# Reshaping an antibody against small, acid-soluble spore protein H

The target, small, acid-soluble spore protein H from Eubacteriales: MDAARAQQIIESDQVIEVLHEGSPVWIEKVMDNNMAHVSYIHTKEEKDVPLYMLVEKELPKNFH

The starting antibody Fv: VH: QVQLQESGPGLVQPSQSLSITCTVSGFSLNYKRVHWVRQSPGKGLEWLGVIFASGNPRYNAAFISRLSISKDNSKSQVFFKMNSLQTNDTAIYFCVRAVTYERGFGYWGQGTLVTVSA VL: DVLMTQTPLSLPVSLGDQASISCRSSQTLQLSNGVNLLEWYLQKPGQSPKLLIYKASDRASGVPDRFSGSGSGTDFTLKISRVEAADLGVYYCFQSYSKPYTFGGGTKLEIK

In silico complex, binder last:
């Protein structure tokens, strides 16, 4: 994803699920070098990853 | 060691503005969000808003017309301002940080009591 | 806004009893990956709330295993297997599924 979309996800009122290499992550911060600081939902691990490696998951339910 | 500490005025008159400073240590405001929560006899615990690492805030819609959150990363300080206080704004105000998952508030300040009295 | 309803409002117990506290949300708190964005807090008199449980069932660091969270979707339960004096106070559930984030009204755990 690009930096603008990652920032929209961070600020969203609804949770938009994001994957890094198939693992669910929270986007903590968008960084200047096309990177993001993420935390893994299932671990305490934090990491800087390329934005292009972050993938949005489809919404879990129909638009209700 | 992660710590947050609120510093506020204690007593405020109706219609005046409230300013609270949250001083943080053990983490960087460049990387971590800070949330604000209050606790009042009338409404219990209420989430008020958040300031993101970017410096952009997000507010509870019930407070958006009178709430402003900002920060100074170099001073490790978050600034909370609320306008047009009324007596039902009497509460303990907390600044809060989540643990690694952003969704568990594991780190709370001690809170600062704000009394709004005529 | 997501409404969080706790029952009971007050729960009198004897030390050593099991206690069970219910929380119901007006909307699902479950993500498509199965994670429930539901938390439990304990507030003792004169203290800030303390995180007990996050993701509905995960204990926070330093929380004893006699605390257990369960449930999914809209219905959640906190159980305390053997109540100790240190467990007395007000318990709150909390959702971080949708902004504004919201707390339950609280359940006071107290001695009979």
């Amino acid at each position: 994803m690009d930096a603008a979309r990652a920032q929209q996800i961070i600020e969203s009122d609804q949770v938009i699920e994001v994957l890094h290499e198939g693992s669910p992550v929270w986007i903590e911060k968008v960084m200047d070098n096309n990177m993001a600081h993420v935390s893994y939902i299932h671990t305490k691990e934090e990491k800087d990853v390329p934005l292009y490696m972050l993938v949005e998951k489809e919404l879990p339910k129909n638009f209700h | 060691q992660v710590q947050l500490q609120e510093s506020g005025p204690g007593l405020v008159q109706p219609s005046q503005s409230l300013s609270i400073t949250c001083t943080v240590s053990g983490f960087s405001l460049n990387y971590k969000r800070v949330h604000w929560v209050r606790q009042s006899p009338g409404k219990g615990l209420e989430w008020l808003g958040v300031i993101f690492a970017s410096g952009n805030p997000r507010y509870n819609a019930a407070f958006i017309s009178r709430l402003s959150i900002s920060k100074d990363n170099s001073k490790s300080q978050v600034f909370f301002k609320m306008n047009s206080l009324q007596t039902n704004d009497t509460a303990i105000y907390f600044c809060v940080r989540a643990v690694t998952y952003e969704r568990g508030f594991g780190y709370w300040g001690q809170g600062t009591l704000v009394t709004v009295s005529a | 806004d997501v409404l969080m309803t706790q029952t009971p409002l007050s729960l009198p117990v004897s030390l050593g009893d099991q206690a069970s506290i219910s929380c119901r949300s007006s909307q699902t708190l479950q993500l498509s990956n199965g994670v429930n964005l539901l938390e439990w807090y304990l507030q003792k008199p004169g203290q800030s709330p303390k995180l007990l449980i996050y993701k509905a069932s995960d204990r926070a660091s330093g929380v004893p295993d006699r605390f257990s969270g369960s449930g999914s979707g809209t219905d959640f339960t906190l159980k305390i297997s053997r109540v100790e004096a240190a467990d007395l106070g007000v318990y709150y559930c909390f959702q971080s599924y949708s902004k504004p984030y919201t707390f339950g009204g609280g359940t006071k755990l107290e001695i009979k």

The target site combined a helix bearing Gln7, Ile10 and Glu11, a loop containing Asp13, Val15 and Glu17, and a strand surface around Trp26, Glu28, Lys29 and Glu46. It thus offered hydrophobic patches among mostly acidic charges.

All structures and binding effects here were computed, and only experiments could confirm them. Each round tested swaps on the current lead, the best design so far. Numbering runs sequentially along each chain, following no antibody convention.

## Round 1

Light-chain Leu31Phe replaced a leucine resting on target Val15 and Glu17, and light-chain Tyr97Trp a tyrosine grazing target Asp13 to Val15. Carrying both, the antibody was predicted to bind more weakly than the current lead.

Phe31 added contact with target Trp26, and Trp97 formed a backbone hydrogen bond with Val15. However, light-chain Asn33 lost its backbone bond to target Glu17, perhaps displaced by the extra bulk.

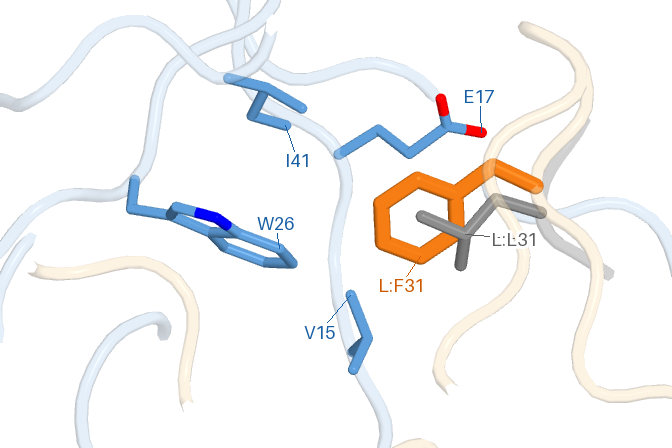
Light-chain Leu31Phe near target Val15, Glu17 and Trp26, with the old side chain gray, the new one orange and target residues blue. In every panel, a dashed line is a polar contact in that particular model; only those that persist from model to model count as bonds in the text.

## Round 2

Heavy-chain Phe52Val and Glu102Tyr accompanied light-chain Tyr97Ile. Phe52 had covered target Ile10 and Glu11, while Glu102 skimmed Trp26 and Tyr97 the Val15 loop. With these in place, predicted binding fell.

Ile97 settled against target Val15 and Tyr102 stayed peripheral. Val52 retained Ile10 but lost Glu11, suggesting that it covered too little of the helix.

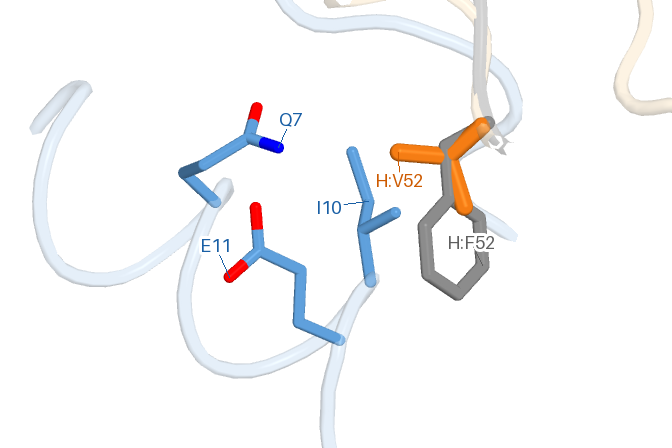
Heavy-chain Phe52Val beside target Gln7, Ile10 and Glu11.

## Round 3

Heavy-chain Asn30Glu and Glu102Arg came with light-chain Ser32Arg. Asn30 had made a backbone hydrogen bond to target Lys29, Glu102 brushed Trp26, and Ser32 hydrogen-bonded to Glu17 and Lys57. This variant was a much weaker binder in the model.

Glu30 kept its bond, Arg102 leaned on target Trp26, and light-chain Arg32 formed a salt bridge with Glu17. Heavy-chain Tyr31 and Arg103 left target His37 and Trp26, respectively, so accommodating the new arginines may have disturbed the fit.

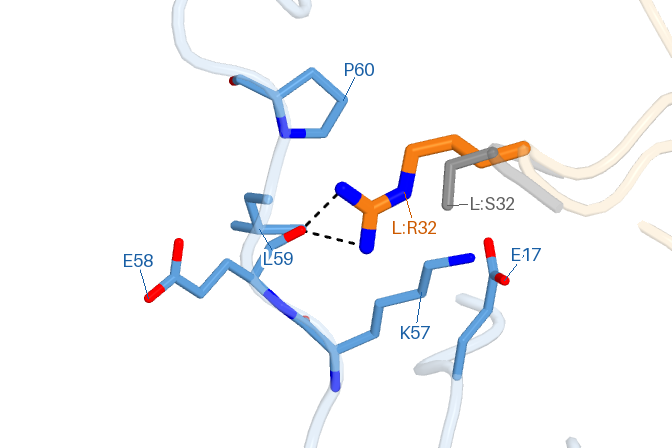
Light-chain Ser32Arg near target Glu17, Lys57, Glu58, Leu59 and Pro60.

## Round 4

Heavy-chain Phe52Leu altered the ring over target Ile10 and Glu11. Heavy-chain Arg58Gly removed an arginine bonded to the target's Glu11 backbone and salt-bridged to Asp13. Compared with the current lead, the variant showed a large loss of predicted affinity.

Leu52 reached only Ile10, and Gly58 made no lasting contact. Losing helix coverage and charge pairing together probably explained the drop.

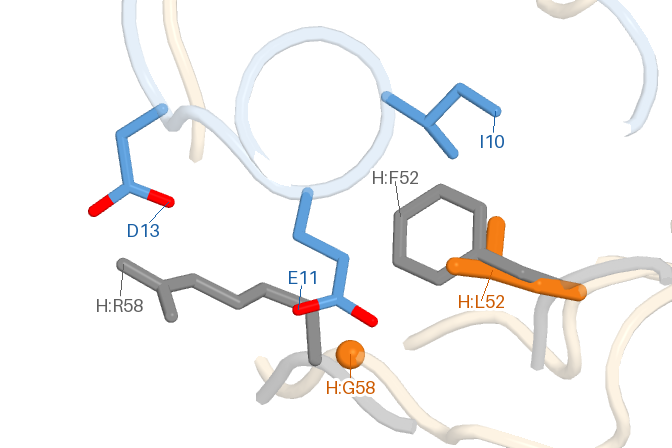
Heavy-chain Phe52Leu and Arg58Gly opposite target Ile10, Glu11 and Asp13.

## Round 5

Heavy-chain Tyr31Phe removed the hydroxyl from a ring lying against target His37, while heavy-chain Arg58Ser shortened the partner of target Glu11 and Asp13. The antibody bearing them underperformed the current lead in predicted binding.

Phe31 moved to target Lys29, and Ser58 only grazed the acidic pair. As in round 4, the missing salt bridge was a plausible cost.

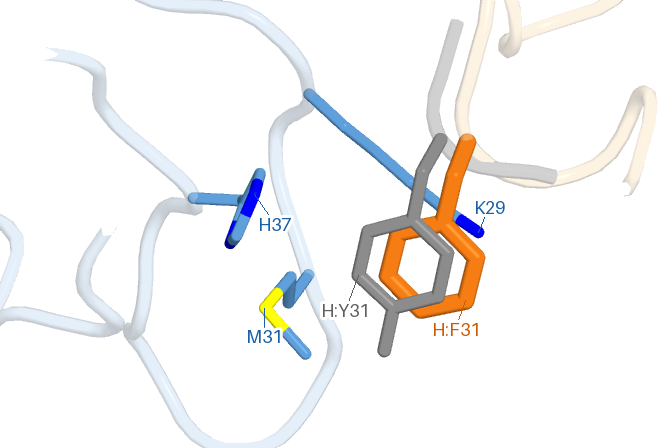
Heavy-chain Tyr31Phe among target Lys29, Met31 and His37.

## Round 6

Heavy-chain Arg33Gln and Tyr101Leu joined light-chain Tyr97Asn. Arg33 had hydrogen-bonded to the target's Ile27 backbone, while the tyrosines made glancing contacts, Tyr101 around Trp26 and Ile41 and Tyr97 near Val15. In this mutant, computed target binding was diminished.

Asn97 gained a backbone bond with target Val15, but Gln33 lost the Ile27 bond and Leu101 disengaged. Neighbouring contacts with target Trp26, Lys29 and His37 vanished too, suggesting a generally looser heavy chain.

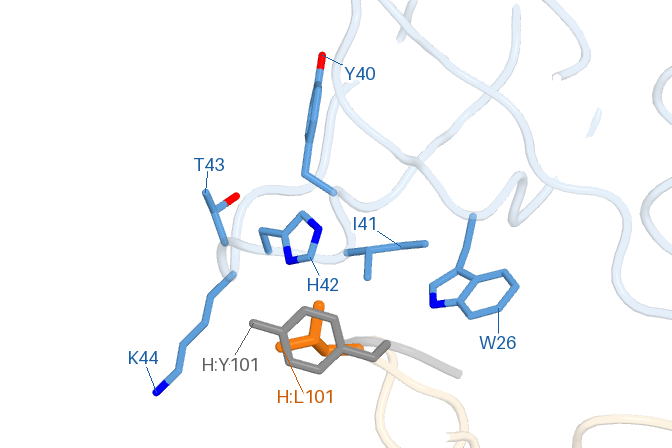
Heavy-chain Tyr101Leu near target Trp26 and the stretch from Tyr40 to Lys44.

## Round 7

Heavy-chain Ser54Asn replaced a serine hydrogen-bonded to target Gln7, and light-chain Gln30Leu a glutamine with no stable target contact. Carrying these swaps, the antibody was predicted to bind more strongly, and it became the current lead.

Asn54 merely brushed target Gln7 and Glu11, while Leu30 stayed off the target. The contacts did not explain the gain.

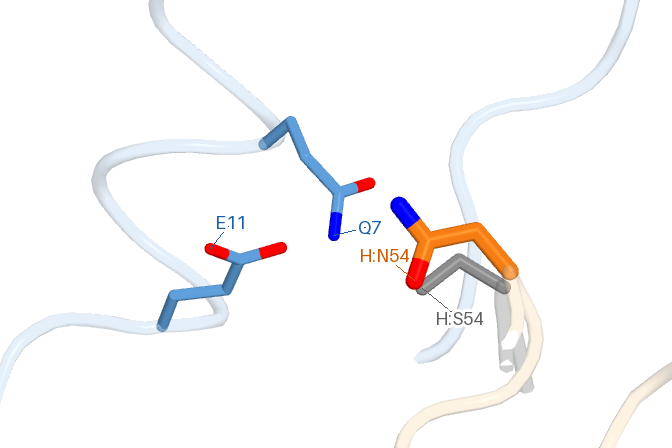
Heavy-chain Ser54Asn beside target Gln7 and Glu11.

## Round 8

Heavy-chain Arg103Ile changed a residue lying on target Trp26, and light-chain Tyr97Val one at the edge of the Val15 loop. With both in place, predicted binding stayed about level, so neither was retained.

Ile103 preserved the Trp26 contact, and Val97 made a backbone bond with target Val15. Position 103 apparently did not need a positive charge.

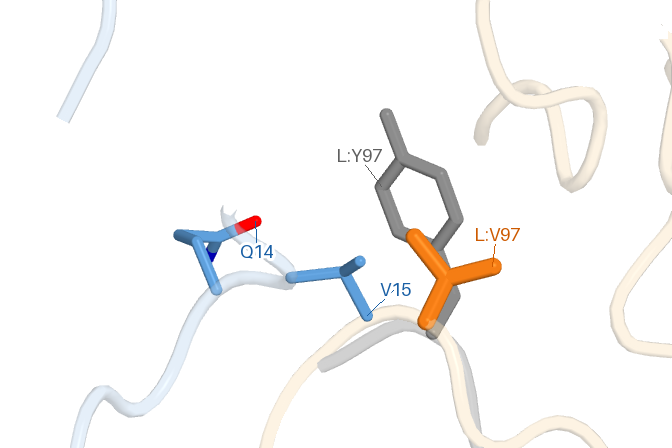
Light-chain Tyr97Val next to target Gln14 and Val15.

## Round 9

Heavy-chain Thr100Glu and Tyr101Gly altered adjacent residues. In the current lead, Thr100 skimmed target Trp26 and Lys44, while Tyr101 rested on Trp26. This variant was modelled as a weaker binder.

Gly101 made a backbone bond to target Ser39 but had no ring to offer Trp26. Glu100 sat close to target Glu46, where like charges probably repelled.

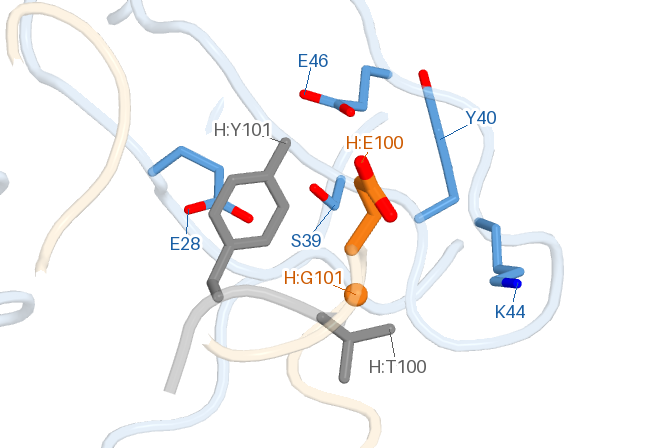
Heavy-chain Tyr101Gly and Thr100Glu near target Glu28, Ser39, Lys44 and Glu46, with the old binder laid onto the new pose.

## Round 10

Heavy-chain Asn30Gln lengthened a residue hydrogen-bonded to target Lys29, and heavy-chain Arg103Glu reversed the charge beside target Trp26. Relative to the current lead, predicted affinity increased, and both swaps were carried forward.

The pose shifted. Gln30 kept the backbone bond, Glu103 formed a salt bridge with target Lys44, and heavy-chain Lys32 gained a salt bridge with Glu28 and a hydrogen bond to Ser39. This charge matching seemingly outweighed light-chain Ser32 losing its bonds to target Glu17 and Lys57.

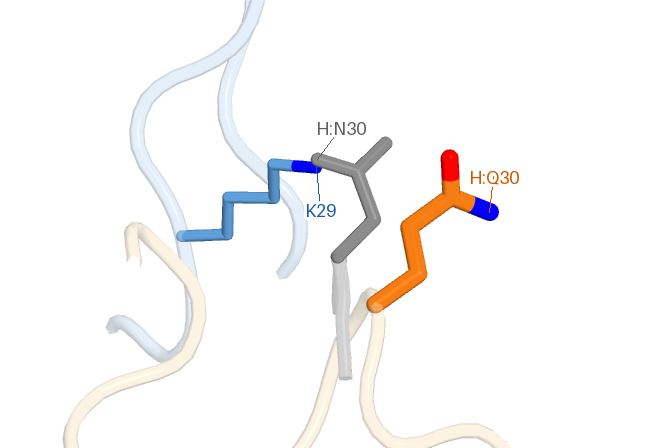
Heavy-chain Asn30Gln beside target Lys29.

## Round 11

Three heavy-chain swaps followed: Gln30Phe at the backbone bond to target Lys29, Glu103Ile at the salt bridge with Lys44, and Gly106Leu at a position without steady target contact. The antibody bearing them outperformed the current lead in the prediction and replaced it.

Phe30 kept the bond and laid its ring against target Lys29 and Met31. Ile103 only grazed Lys44, and Leu106 remained out of contact. Added hydrophobic burial at position 30 was the likeliest benefit, though it was never tested alone.

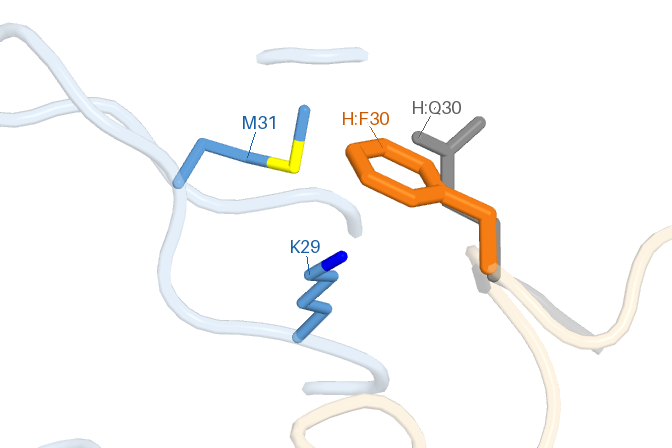
Heavy-chain Gln30Phe beside target Lys29 and Met31.

## Round 12

Heavy-chain Phe30Leu, Phe52Ile and Asn56Ser came together. Phe30 had covered target Lys29 and Met31, Phe52 lay on Ile10 and Glu11, and Asn56 hydrogen-bonded to Glu11. In this mutant, expected binding was greatly diminished.

Ile52 kept both helix contacts, but Leu30 retained only its backbone bond and Ser56 lost the Glu11 bond. The smaller side chains probably left both patches underfilled.

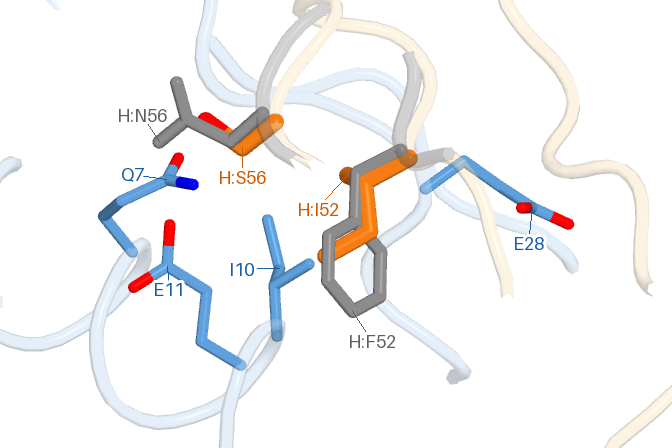
Heavy-chain Phe52Ile and Asn56Ser facing target Gln7, Ile10, Glu11 and Glu28.

## Round 13

Heavy-chain Arg33Asn was paired with light-chain Tyr97Thr. Arg33 now lay on target Trp26, bonded to the Ile27 backbone and salt-bridged Glu28, whereas Tyr97 still skirted the Val15 loop. Carrying both, the antibody was predicted to bind far more weakly.

Thr97 gained a backbone bond with target Val15, but Asn33 scarcely reached Glu28. The pose moved and heavy-chain Lys32 lost target Glu28 and Ser39, suggesting that Arg33 had also positioned its neighbour.

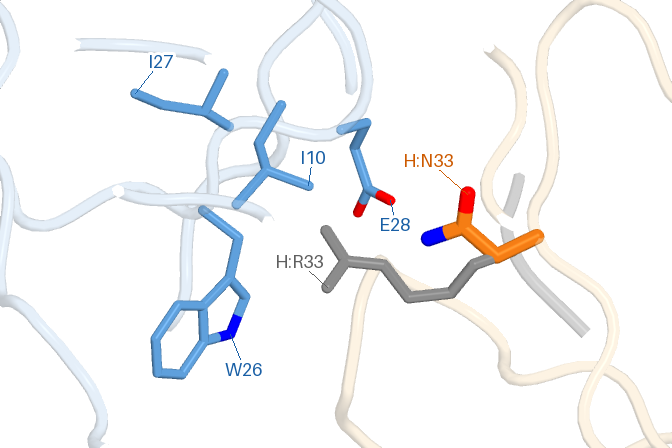
Heavy-chain Arg33Asn near target Ile10, Trp26, Ile27 and Glu28.

## Round 14

Heavy-chain Arg33Lys kept the positive charge facing target Trp26, Ile27 and Glu28. Heavy-chain Tyr101Phe trimmed a residue now nestled against target Val15, Trp26 and Ile41. With these in place, computed binding fell sharply.

In a shifted pose, Lys33 held no steady contact and Phe101 lay against target Ile10, Trp26 and Glu28. Charge alone seemed insufficient at position 33, perhaps because arginine's flat guanidinium group can both stack and hydrogen-bond.

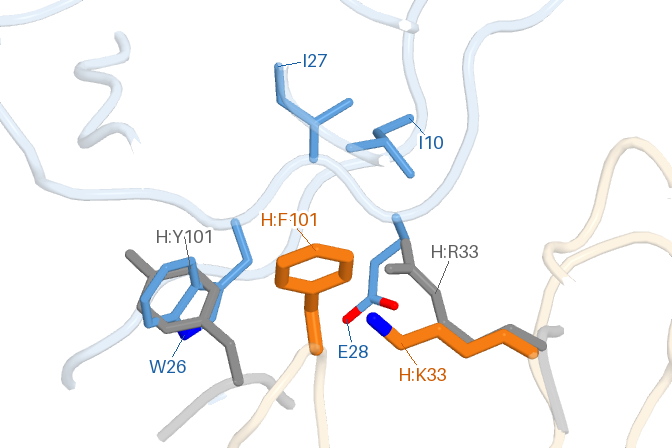
Heavy-chain Tyr101Phe and Arg33Lys near target Ile10, Trp26, Ile27 and Glu28, with the old binder laid onto the new pose.

## Round 15

Heavy-chain Lys32Asp reversed a charge paired with target Glu28 and Glu46. Light-chain Leu31Ile and Leu37Phe changed leucines touching target Val15. The resulting variant was a far weaker binder by prediction.

Both light-chain replacements kept Val15, with Ile31 adding target Glu17 and Phe37 adding Trp26. However, Asp32 faced Glu28 and the pose shifted. Trading salt bridges for repulsion probably dominated.

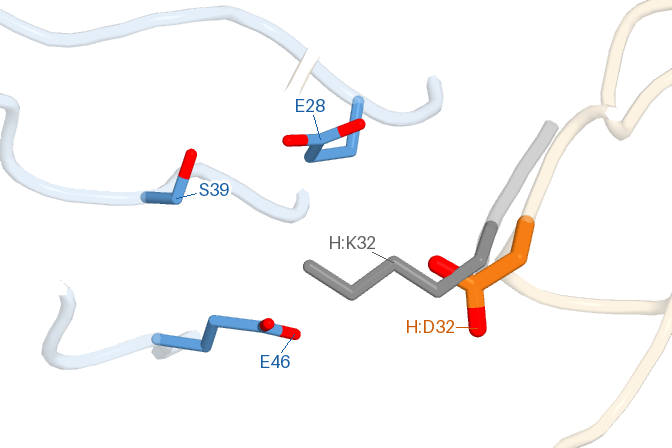
Heavy-chain Lys32Asp among target Glu28, Ser39 and Glu46.

## Round 16

Heavy-chain Ala53Ser, Asn56Asp and Thr100Asp changed residues contacting target Lys29, Glu11 and Ile41, respectively. Against the current lead, the variant showed a steep loss of modelled affinity.

It could not be placed reliably on the target, so its contacts were unknown. Adding carboxylates near an acidic surface, especially opposite Glu11, was a plausible cause.

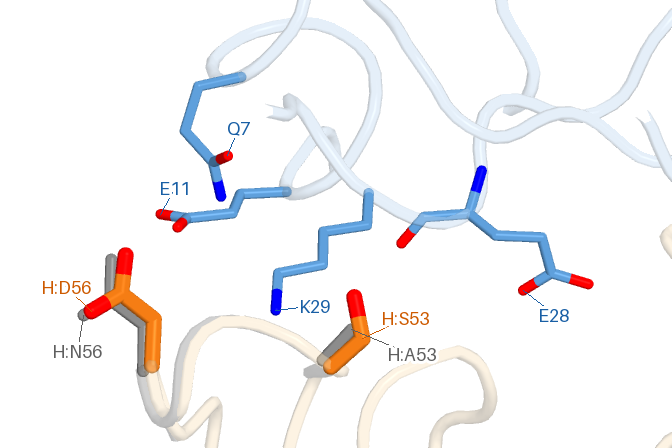
Heavy-chain Ala53Ser and Asn56Asp near target Gln7, Glu11, Glu28 and Lys29, with the variant laid onto the earlier design's pose.

## Round 17

Heavy-chain Arg33Gly removed the side chain spanning target Trp26 to Glu28, and heavy-chain Tyr101Asn replaced the ring against Val15, Trp26 and Ile41. The antibody bearing them greatly underperformed the current lead in predicted binding.

No trustworthy binding arrangement emerged. Presumably too little remained to hold the region around target Trp26.

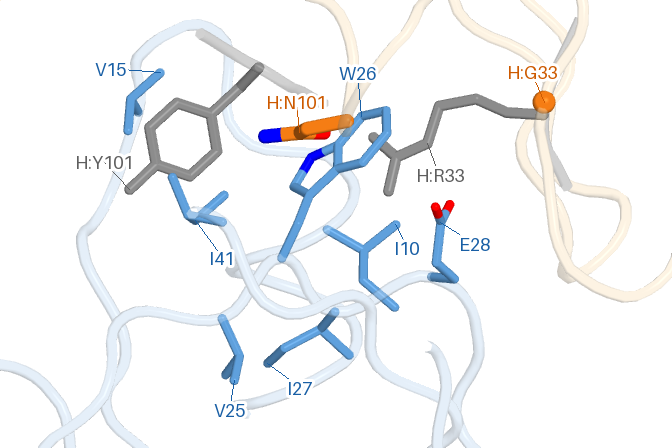
Heavy-chain Tyr101Asn and Arg33Gly near target Val15, Trp26, Glu28 and Ile41, with the variant laid onto the earlier design's pose.

## The best design

The round 11 design was best overall, with a confidently modelled interface and far better predicted binding than the start. It carried heavy-chain Asn30Phe, Ser54Asn, Arg103Ile and Gly106Leu, plus light-chain Gln30Leu.

Its sequence: VH: QVQLQESGPGLVQPSQSLSITCTVSGFSLFYKRVHWVRQSPGKGLEWLGVIFANGNPRYNAAFISRLSISKDNSKSQVFFKMNSLQTNDTAIYFCVRAVTYEIGFLYWGQGTLVTVSA VL: DVLMTQTPLSLPVSLGDQASISCRSSQTLLLSNGVNLLEWYLQKPGQSPKLLIYKASDRASGVPDRFSGSGSGTDFTLKISRVEAADLGVYYCFQSYSKPYTFGGGTKLEIK

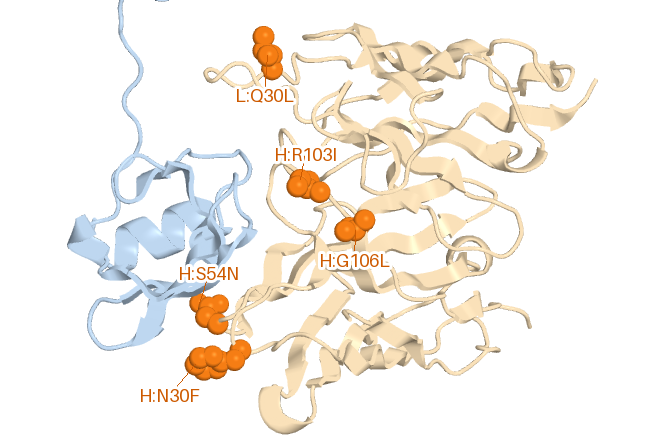
The final complex, with the target pale blue, the binder pale orange and side chains differing from the start as orange spheres.

## What the predictions favored

Because swaps came in groups, these preferences were inferred. The predictions favored positive side chains opposite the target's acids: heavy-chain Lys32 at Glu28 and Glu46, Arg33 at Glu28 and the Ile27 backbone, and Arg58 at Asp13. Target Glu11 suited a neutral hydrogen-bonding partner, heavy-chain Asn56.

Aromatic rings suited the hydrophobic surfaces: heavy-chain Phe30 on target Lys29 and Met31, Tyr31 on Met31 and His37, Phe52 on the Ile10 helix, and Tyr101 against Val15, Trp26 and Ile41. Light-chain Leu31 and Leu37 covered target Val15, while Asn33 and Lys99 hydrogen-bonded to the same loop. Heavy-chain position 103 tolerated varied chemistry.

The predictions argued against replacing heavy-chain Arg33 or Arg58, shrinking those rings, or putting acids at heavy-chain positions 32, 56 and 100. An extra backbone bond from light-chain position 97 never accompanied a predicted gain, so preserving the charged and aromatic core appeared to matter more than adding contacts at its edge.